# Minibinder replacements against a bacterial CpXC domain-containing protein

Target, CpXC domain-containing protein: MVLQTQYASVDIRCPHCRATWEVPVARYVNVGTDPDARLGILLGTMHRSRCPVCKREQAVDFIFDYYDPEQNLVVQVRPEWEIRAGGGEDWYWQRYEDLVQAYASHDVRVDVVFGFQEMIDKYLGGEEAVAAAKREWDARKAGAKPASEQDAPPEEPAGESGSSTTEDNHA

Starting binder: PSPREIAVELGRQNGLSDDEIELVARLLAEYLREYVEEDPLYPDLREFSIRQAVKTLIRHVKANR

In silico complex, binder last:
């Protein structure tokens, strides 16, 4: 078990203003030691970068391996466009077999996904996990009361109470 | 170091005037206010990312001299 989180950097170019900059990317992620990587995928921030000049955001196409030691599982996340360009299931099987061979000397389960949405849906818990990740991140920014916030009083008084605020009455 | 200190450091290393350094620092503050506060999930790499953004802003300022 030697797969440690490893970062690299890539140069990217803004297609709008032609500025270039170097962005950090993950090459390998061990979420046992770096659990915030899971959060970054769920929040939609991993391998994305904003242009410092024009501030437009873009995805950074970079292949990486996601290692979950609790499941003894490595998932390789490849760019979503590869599945369209590579002919679907045949491309998946070829990439899967390459990954099996790459990890043949390790005792781990492997899989390949194409794009962060497939990773989220198949391995990270789908839309419910995304919503939970947003709440977890907001709680951390607010000073980190994770247990007490899970046990907070019912939010029903604040929920359906929108009728008493400044909102208009739609007829 | 603070993002402004990084802008000053790199600006001086790259021959910017004091006015140009202030412009880089302002553009950096705008960049960080709008995007990085909502989204930095790589705290170990935050300074690296800020330095790269500053380098890009310096090139931008020089290109518009």
């Amino acid at each position: 078990m030697v797969l440690q989180t490893q970062y690299a950097s890539v140069d990217i170019r803004c297609p709008h203003c032609r500025a270039t900059w170097e962005v950090p990317v993950a090459r390998y992620v061990n979420v046992g030691t770096d659990p915030d990587a899971r959060l970054g995928i769920l929040l939609g921030t991993m391998h994305r970068s904003r242009c410092p000049v024009c501030k437009r955001e873009q995805a950074v196409d970079f292949i990486f391996d996601y290692y979950d030691p609790e499941q003894n599982l490595v998932v390789q996340v490849r760019p979503e466009w590869e599945i369209r360009a590579g002919g679907g299931e045949d491309w998946y099987w070829q990439r899967y077999e390459d990954l099996v061979q790459a990890y043949a000397s390790h005792d781990v389960r492997v899989d390949v996904v194409f794009g962060f949405q497939e990773m989220i849906d198949k391995y990270l818990g789908g839309e419910e996990a995304v919503a939970a990740a947003k709440r977890e991140w907001d709680a951390r920014k607010a000073g980190a009361k994770p247990a007490s916030e899970q046990d907070a009083p019912p939010e029903e008084p604040a929920g359906e109470s929108g009728s008493s605020t400044t909102e208009d009455n739609h007829a | 170091p603070s993002p402004r200190e990084i802008a000053v450091e790199l600006g001086r290393q790259n021959g910017l005037s004091d006015d140009e350094i202030e412009l880089v620092a302002r553009l950096l503050a705008e960049y960080l206010r709008e995007y990085v506060e909502e989204d930095p999930l790589y705290p170990d790499l935050r300074e690296f990312s800020i330095r790269q953004a500053v380098k890009t802003l310096i090139r931008h300022v020089k290109a518009n001299r």

All structures and binding effects described here are computed predictions, not measurements.

## Helices 2 and 3

Q: In step 1, are the binder replacements E38I and L57F likely to hurt the interaction? E38 grazes target W137, and L57 rests on target P52 and V53.

A: Yes, they likely hurt it badly. No reliable pose emerges, so contacts cannot explain why. The starting design remains the parent sequence, which only an improvement displaces.

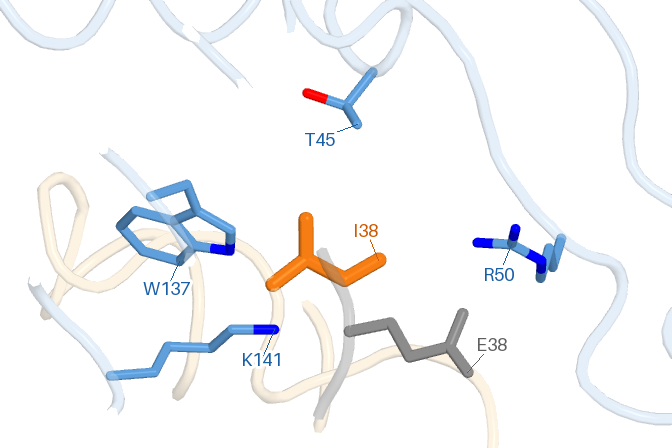
E38I overlaid on the parent pose near target W137 and K141, with the old side chain gray, the new one orange and target residues blue. Dashes in these pictures mark polar contacts in a single prediction; the discussion ignores those that don't recur across predictions.

Q: Step 2 makes E34D, F48G and L57I. E34 touches target K55, F48 target E22 and P24, and L57 target P52 and V53. Is this affinity-enhancing, affinity-reducing or affinity-neutral?

A: Affinity-reducing, by prediction. D34 only brushes target R50, G48 has no stable contact, and I57 keeps just target P52. Lost nonpolar packing is a plausible cause.

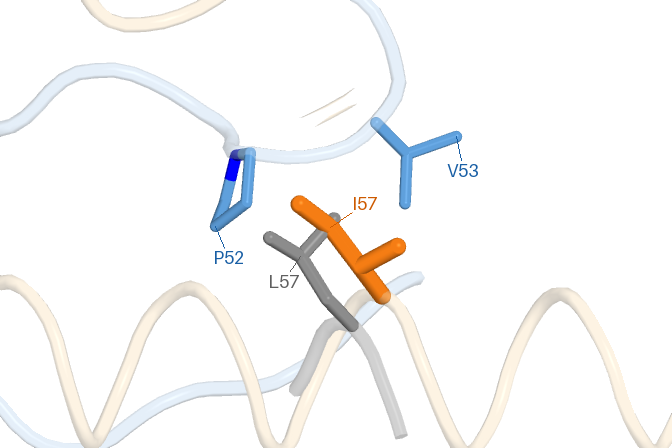
L57I beside target P52 and V53.

Q: Predict how step 3, E34D, A53M and R59G, affects complex formation. E34 meets target K55, A53 sits against target P52, and R59 hydrogen-bonds to target T20's backbone.

A: It is predicted to be strongly disfavoured, with no dependable pose. Methionine may crowd a site that fits alanine, though its effect is not isolated.

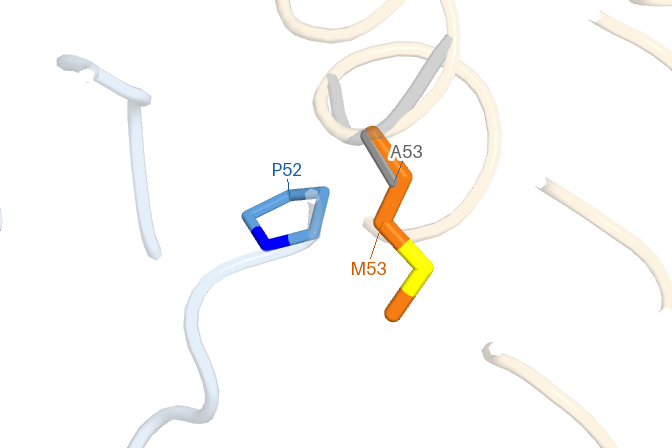
A53M overlaid on the parent pose beside target P52.

## The loop and its flanking helices

Q: How does step 4, E37D, D39L and R59Q, change affinity? E37 grazes target K141, loop residue D39 hydrogen-bonds to target T45, and R59 to target T20's backbone.

A: It is predicted to rise greatly, and all three replacements enter the parent sequence. In a shifted pose, D37 hydrogen-bonds to target W137 and forms a salt bridge with target K141, while L39 and Q59 lack steady contacts. Binder L41 gains target D36. The repositioned loop may fit better, but no single replacement can take the credit.

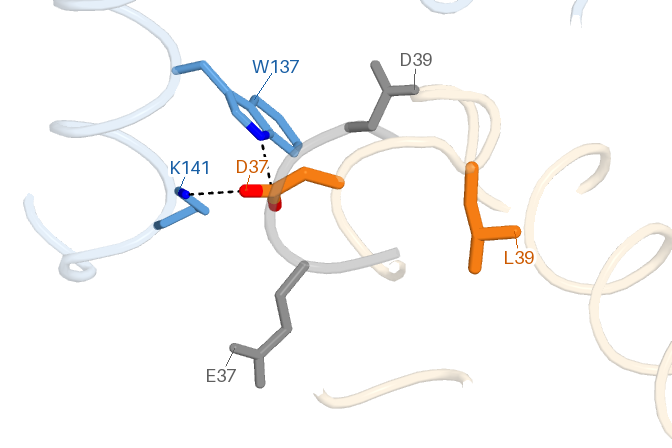
E37D and D39L near target W137 and K141, with the old binder overlaid on the new pose.

Q: Is step 5, Y31Q, Y42K and P43N, likely to hurt binding? Y31 hydrogen-bonds to target R50's backbone and touches target P52 and K55. Y42 bonds to the target backbone at D34, D36 and A37, and P43 has no regular partner.

A: Yes, severe harm is expected, and no pose is convincing. Losing two tyrosines probably sacrifices both ring packing and hydrogen bonds.

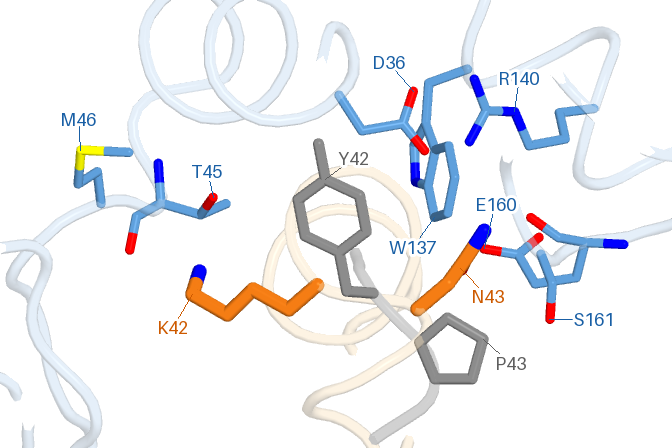
Y42K and P43N overlaid on the parent pose near target D36, T45 and W137.

Q: Categorise the effect on affinity of step 6: E38P, L41F and Q52F. E38 pairs with target R50 near the like-charged target E57, L41 touches target D36, L39 and W137, and Q52 hydrogen-bonds to target E22's backbone.

A: Strongly affinity-reducing, as modelled. Proline could distort the end of helix 2, but without a trustworthy pose the cause stays open.

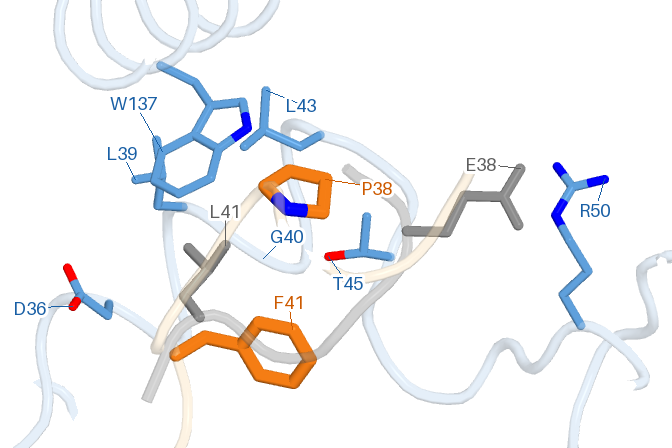
L41F and E38P near target D36, L39, R50 and W137.

Q: What does step 7, L41F and A53E, do to complex formation? L41 lies against target D36, L39 and W137, and A53 against target P52.

A: Formation is predicted to be heavily disfavoured, again without a reliable pose. Like methionine, glutamate may be too large at binder position 53, though L41F could also contribute.

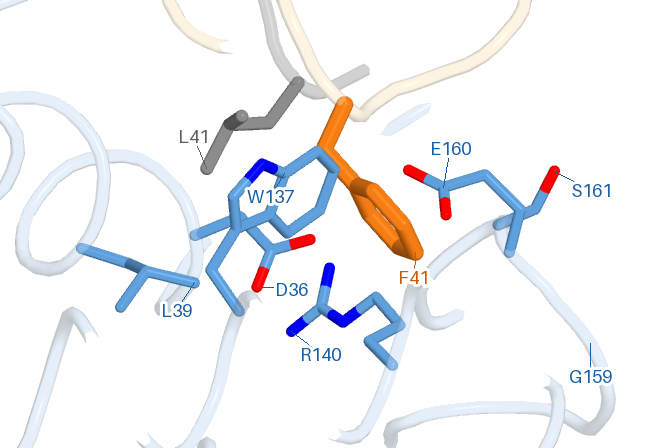
L41F overlaid on the parent pose near target D36, L39 and W137.

Q: How does step 8, S49V and T56P in helix 3, change affinity? S49 skims target P24, while T56 touches target P52 and hydrogen-bonds to target T20's backbone.

A: Predicted affinity rises, and both replacements join the parent sequence. V49 settles on target P24, and P56 on target W21 and P52. The pose shifts: binder Y35 gains hydrogen bonds to the target backbone at R48 and R50, and binder D37 loses its salt bridge. Nonpolar side chains plausibly suit the target's proline and tryptophan rings better than hydroxyls do.

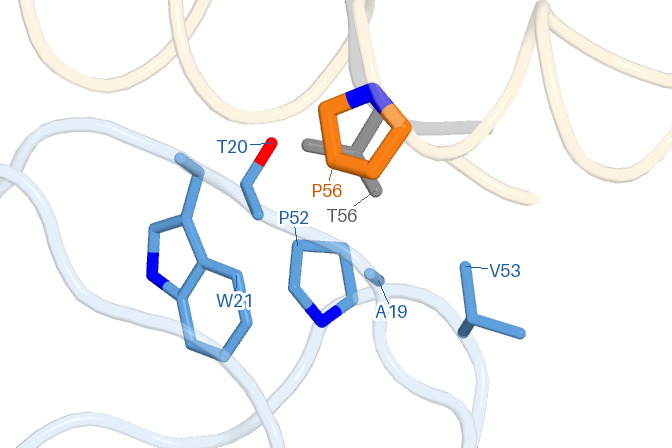
T56P near target T20, W21 and P52.

Q: Would step 9, L28I, E34D and Q59R, hurt the interaction? L28 and Q59 have no lasting contacts, and E34 lightly touches target R50 and K55.

A: No, the modelled interaction stays about the same, so the parent sequence stands. I28 has no steady partner, D34 grazes target R50, and R59 regains its bond to target T20's backbone, which apparently adds little.

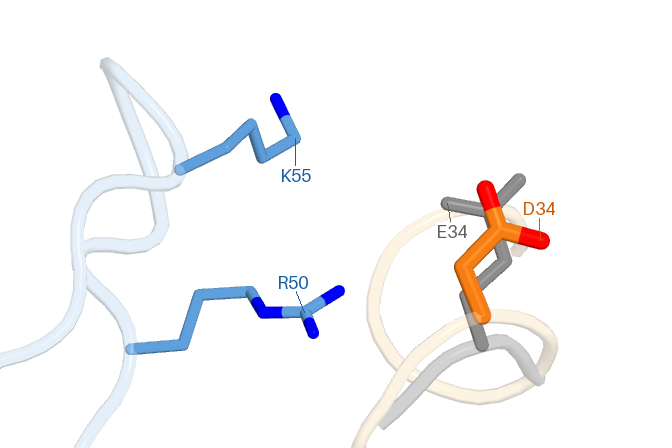
E34D near target R50 and K55.

Q: Is step 10, L41Q and L57F, affinity-enhancing, affinity-reducing or affinity-neutral? L41 now nestles against target A37, G40 and M46, and L57 against target P52 and V53.

A: Sharply affinity-reducing, by prediction. Q41 merely brushes target D36, F57 loses target V53, and binder A53 leaves target P52. Glutamine may suit the nonpolar patch poorly, while phenylalanine's bulk may displace helix 3, consistent with step 1.

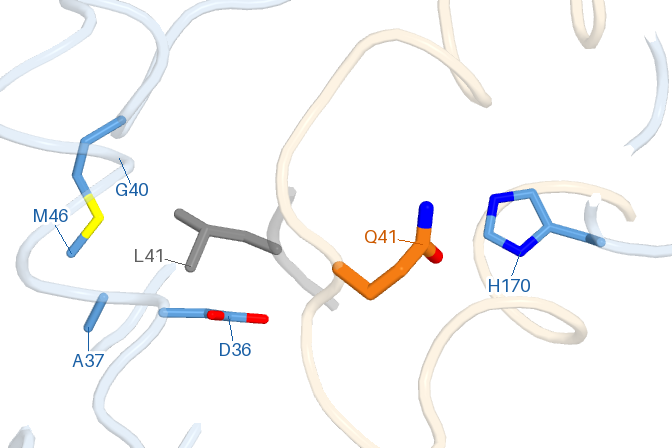
L41Q near target D36, A37, G40 and M46.

Q: Predict complex formation after step 11: E38Y, P40Y and Y42W. E38 forms a salt bridge with target K141, and P40 touches target D36, L39, L43 and W137. Y42 touches target Y7 and hydrogen-bonds to target P24's backbone.

A: It is predicted to be disfavoured. Y38 moves to target P24, Y40 retains only target W137, and W42 meets target Y7, A37 and M46. The larger rings seem not to repay the lost salt bridge, hydrogen bond and compact proline fit.

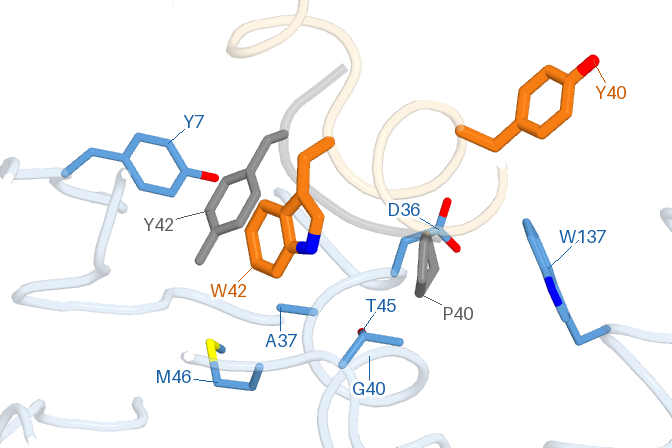
Y42W and P40Y near target Y7, A37, M46 and W137.

Q: How does step 12, E38Y and Q52L, change affinity? E38 pairs with target K141 and bonds through its backbone to target W137, while Q52 leans on target E22.

A: Computed affinity falls steeply. In a shifted pose, Y38 lies along target T45 and R48 to R50 and hydrogen-bonds to target E57, and L52 adds target P24. However, binder Y35 loses both bonds to the target backbone, suggesting that new contacts can displace more valuable ones.

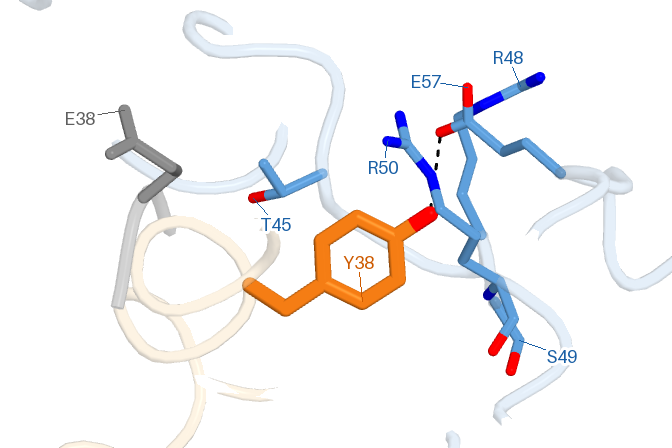
E38Y near target T45, R48, R50 and E57, with the old binder overlaid on the new pose.

Q: Is step 13, Y35F and L41V, likely to hurt binding? Y35 hydrogen-bonds to the target backbone at R48 and R50, and L41 covers target A37, G40 and M46.

A: Yes, weaker binding is expected. F35 holds no stable contact, and V41 only grazes target D36. Phenylalanine lacks the hydrogen-bonding hydroxyl and valine has less reach, so either could be responsible.

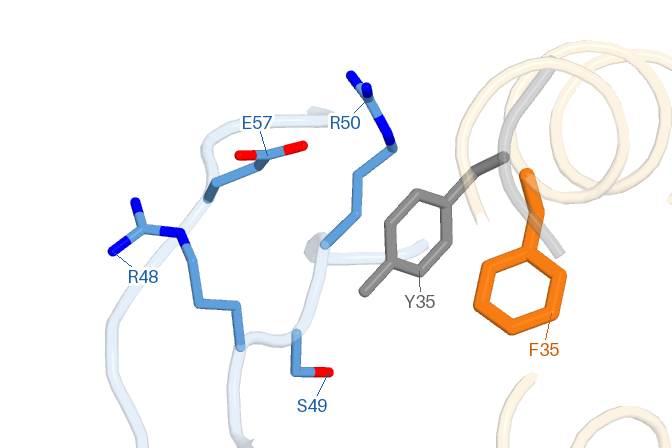
Y35F near target R48, S49 and R50.

Q: Categorise the effect on affinity of step 14: Y31S, L41E and Q52R. Y31 engages target R50 and P52, L41 target A37, G40 and M46, and Q52 target E22.

A: Strongly affinity-reducing in the prediction, with no credible pose. Serine may be too short to replace tyrosine, and glutamate may be unwelcome on a nonpolar patch beside acidic target D36.

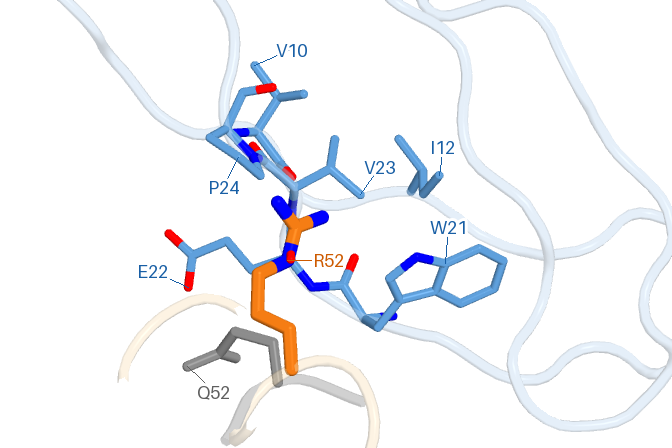
Q52R overlaid on the parent pose near target W21, E22 and P24.

Q: What does step 15, E30D and L41Y, do to complex formation? E30 just reaches target K55, and L41 sits on target A37, G40 and M46.

A: Formation is predicted to be essentially unaffected, so neither replacement is kept. D30 has no steady contact. Y41 rests on target G40, T45 and M46 and hydrogen-bonds to the backbone of the latter two, perhaps compensating for leucine's lost fit.

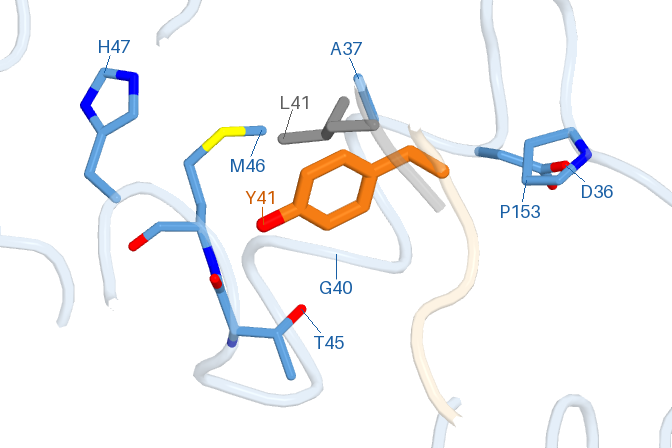
L41Y near target G40, T45 and M46.

## Around target P24

Q: How does step 16, L45M and F48Y, change affinity? Loop residue L45 touches target Y7 and P24, and F48 in helix 3 touches target S9, E22 and P24.

A: Predicted affinity is about unchanged, and the parent sequence stays. Both new residues retain target P24. M45 loses target Y7, while Y48 hydrogen-bonds to target S9 and E22, so gains and losses may cancel.

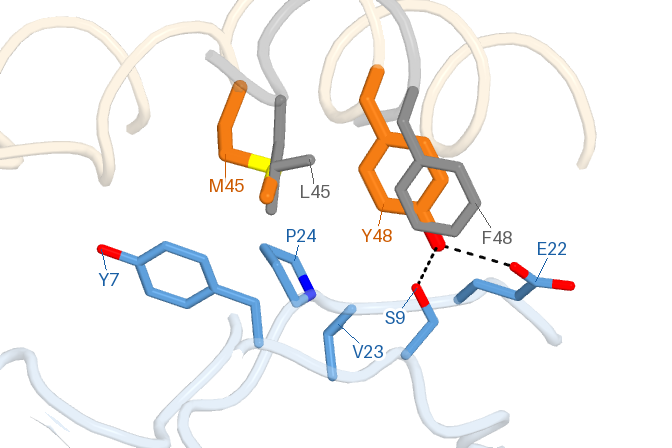
F48Y and L45M near target Y7, S9, E22 and P24.

## The whole interface

The best design carries E37D, D39L, S49V, T56P and R59Q, and is predicted to bind far better than the start: PSPREIAVELGRQNGLSDDEIELVARLLAEYLREYVDELPLYPDLREFVIRQAVKPLIQHVKANR

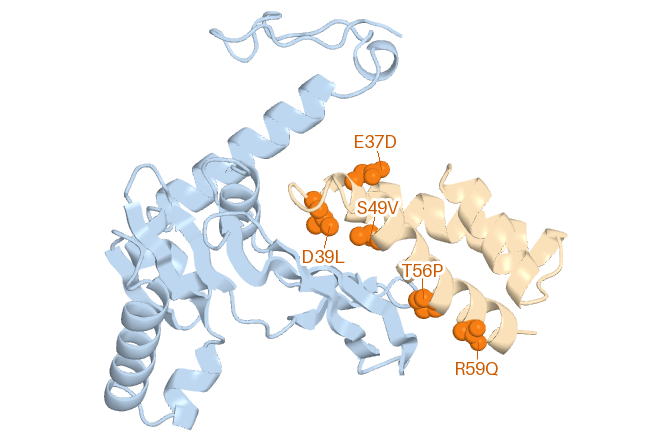
The final complex, with the target pale blue, the binder pale orange and side chains that differ from the start as orange spheres.

In helix 2, the predictions favour tyrosines at binder positions 31 and 35, bonding to the target backbone around R50, and E38 opposite target K141. In the loop, they favour compact P40 against target L43 and W137, and leucine at position 41 against target G40 and M46, with tyrosine tolerated. Binder Y42 and L45 cover target Y7 and P24.

In helix 3, they favour aromatic F48 or Y48 and nonpolar V49 at target P24, with Q52 beside target E22. Small A53, together with P56, L57 and H60, covers target P52 and V53.

The predictions argue against bulk at binder positions 40 and 53, phenylalanine at 57, glutamine, glutamate, valine or phenylalanine at 41, and losing the interface tyrosines. Because these replacements come in combinations, each individual preference remains an inference.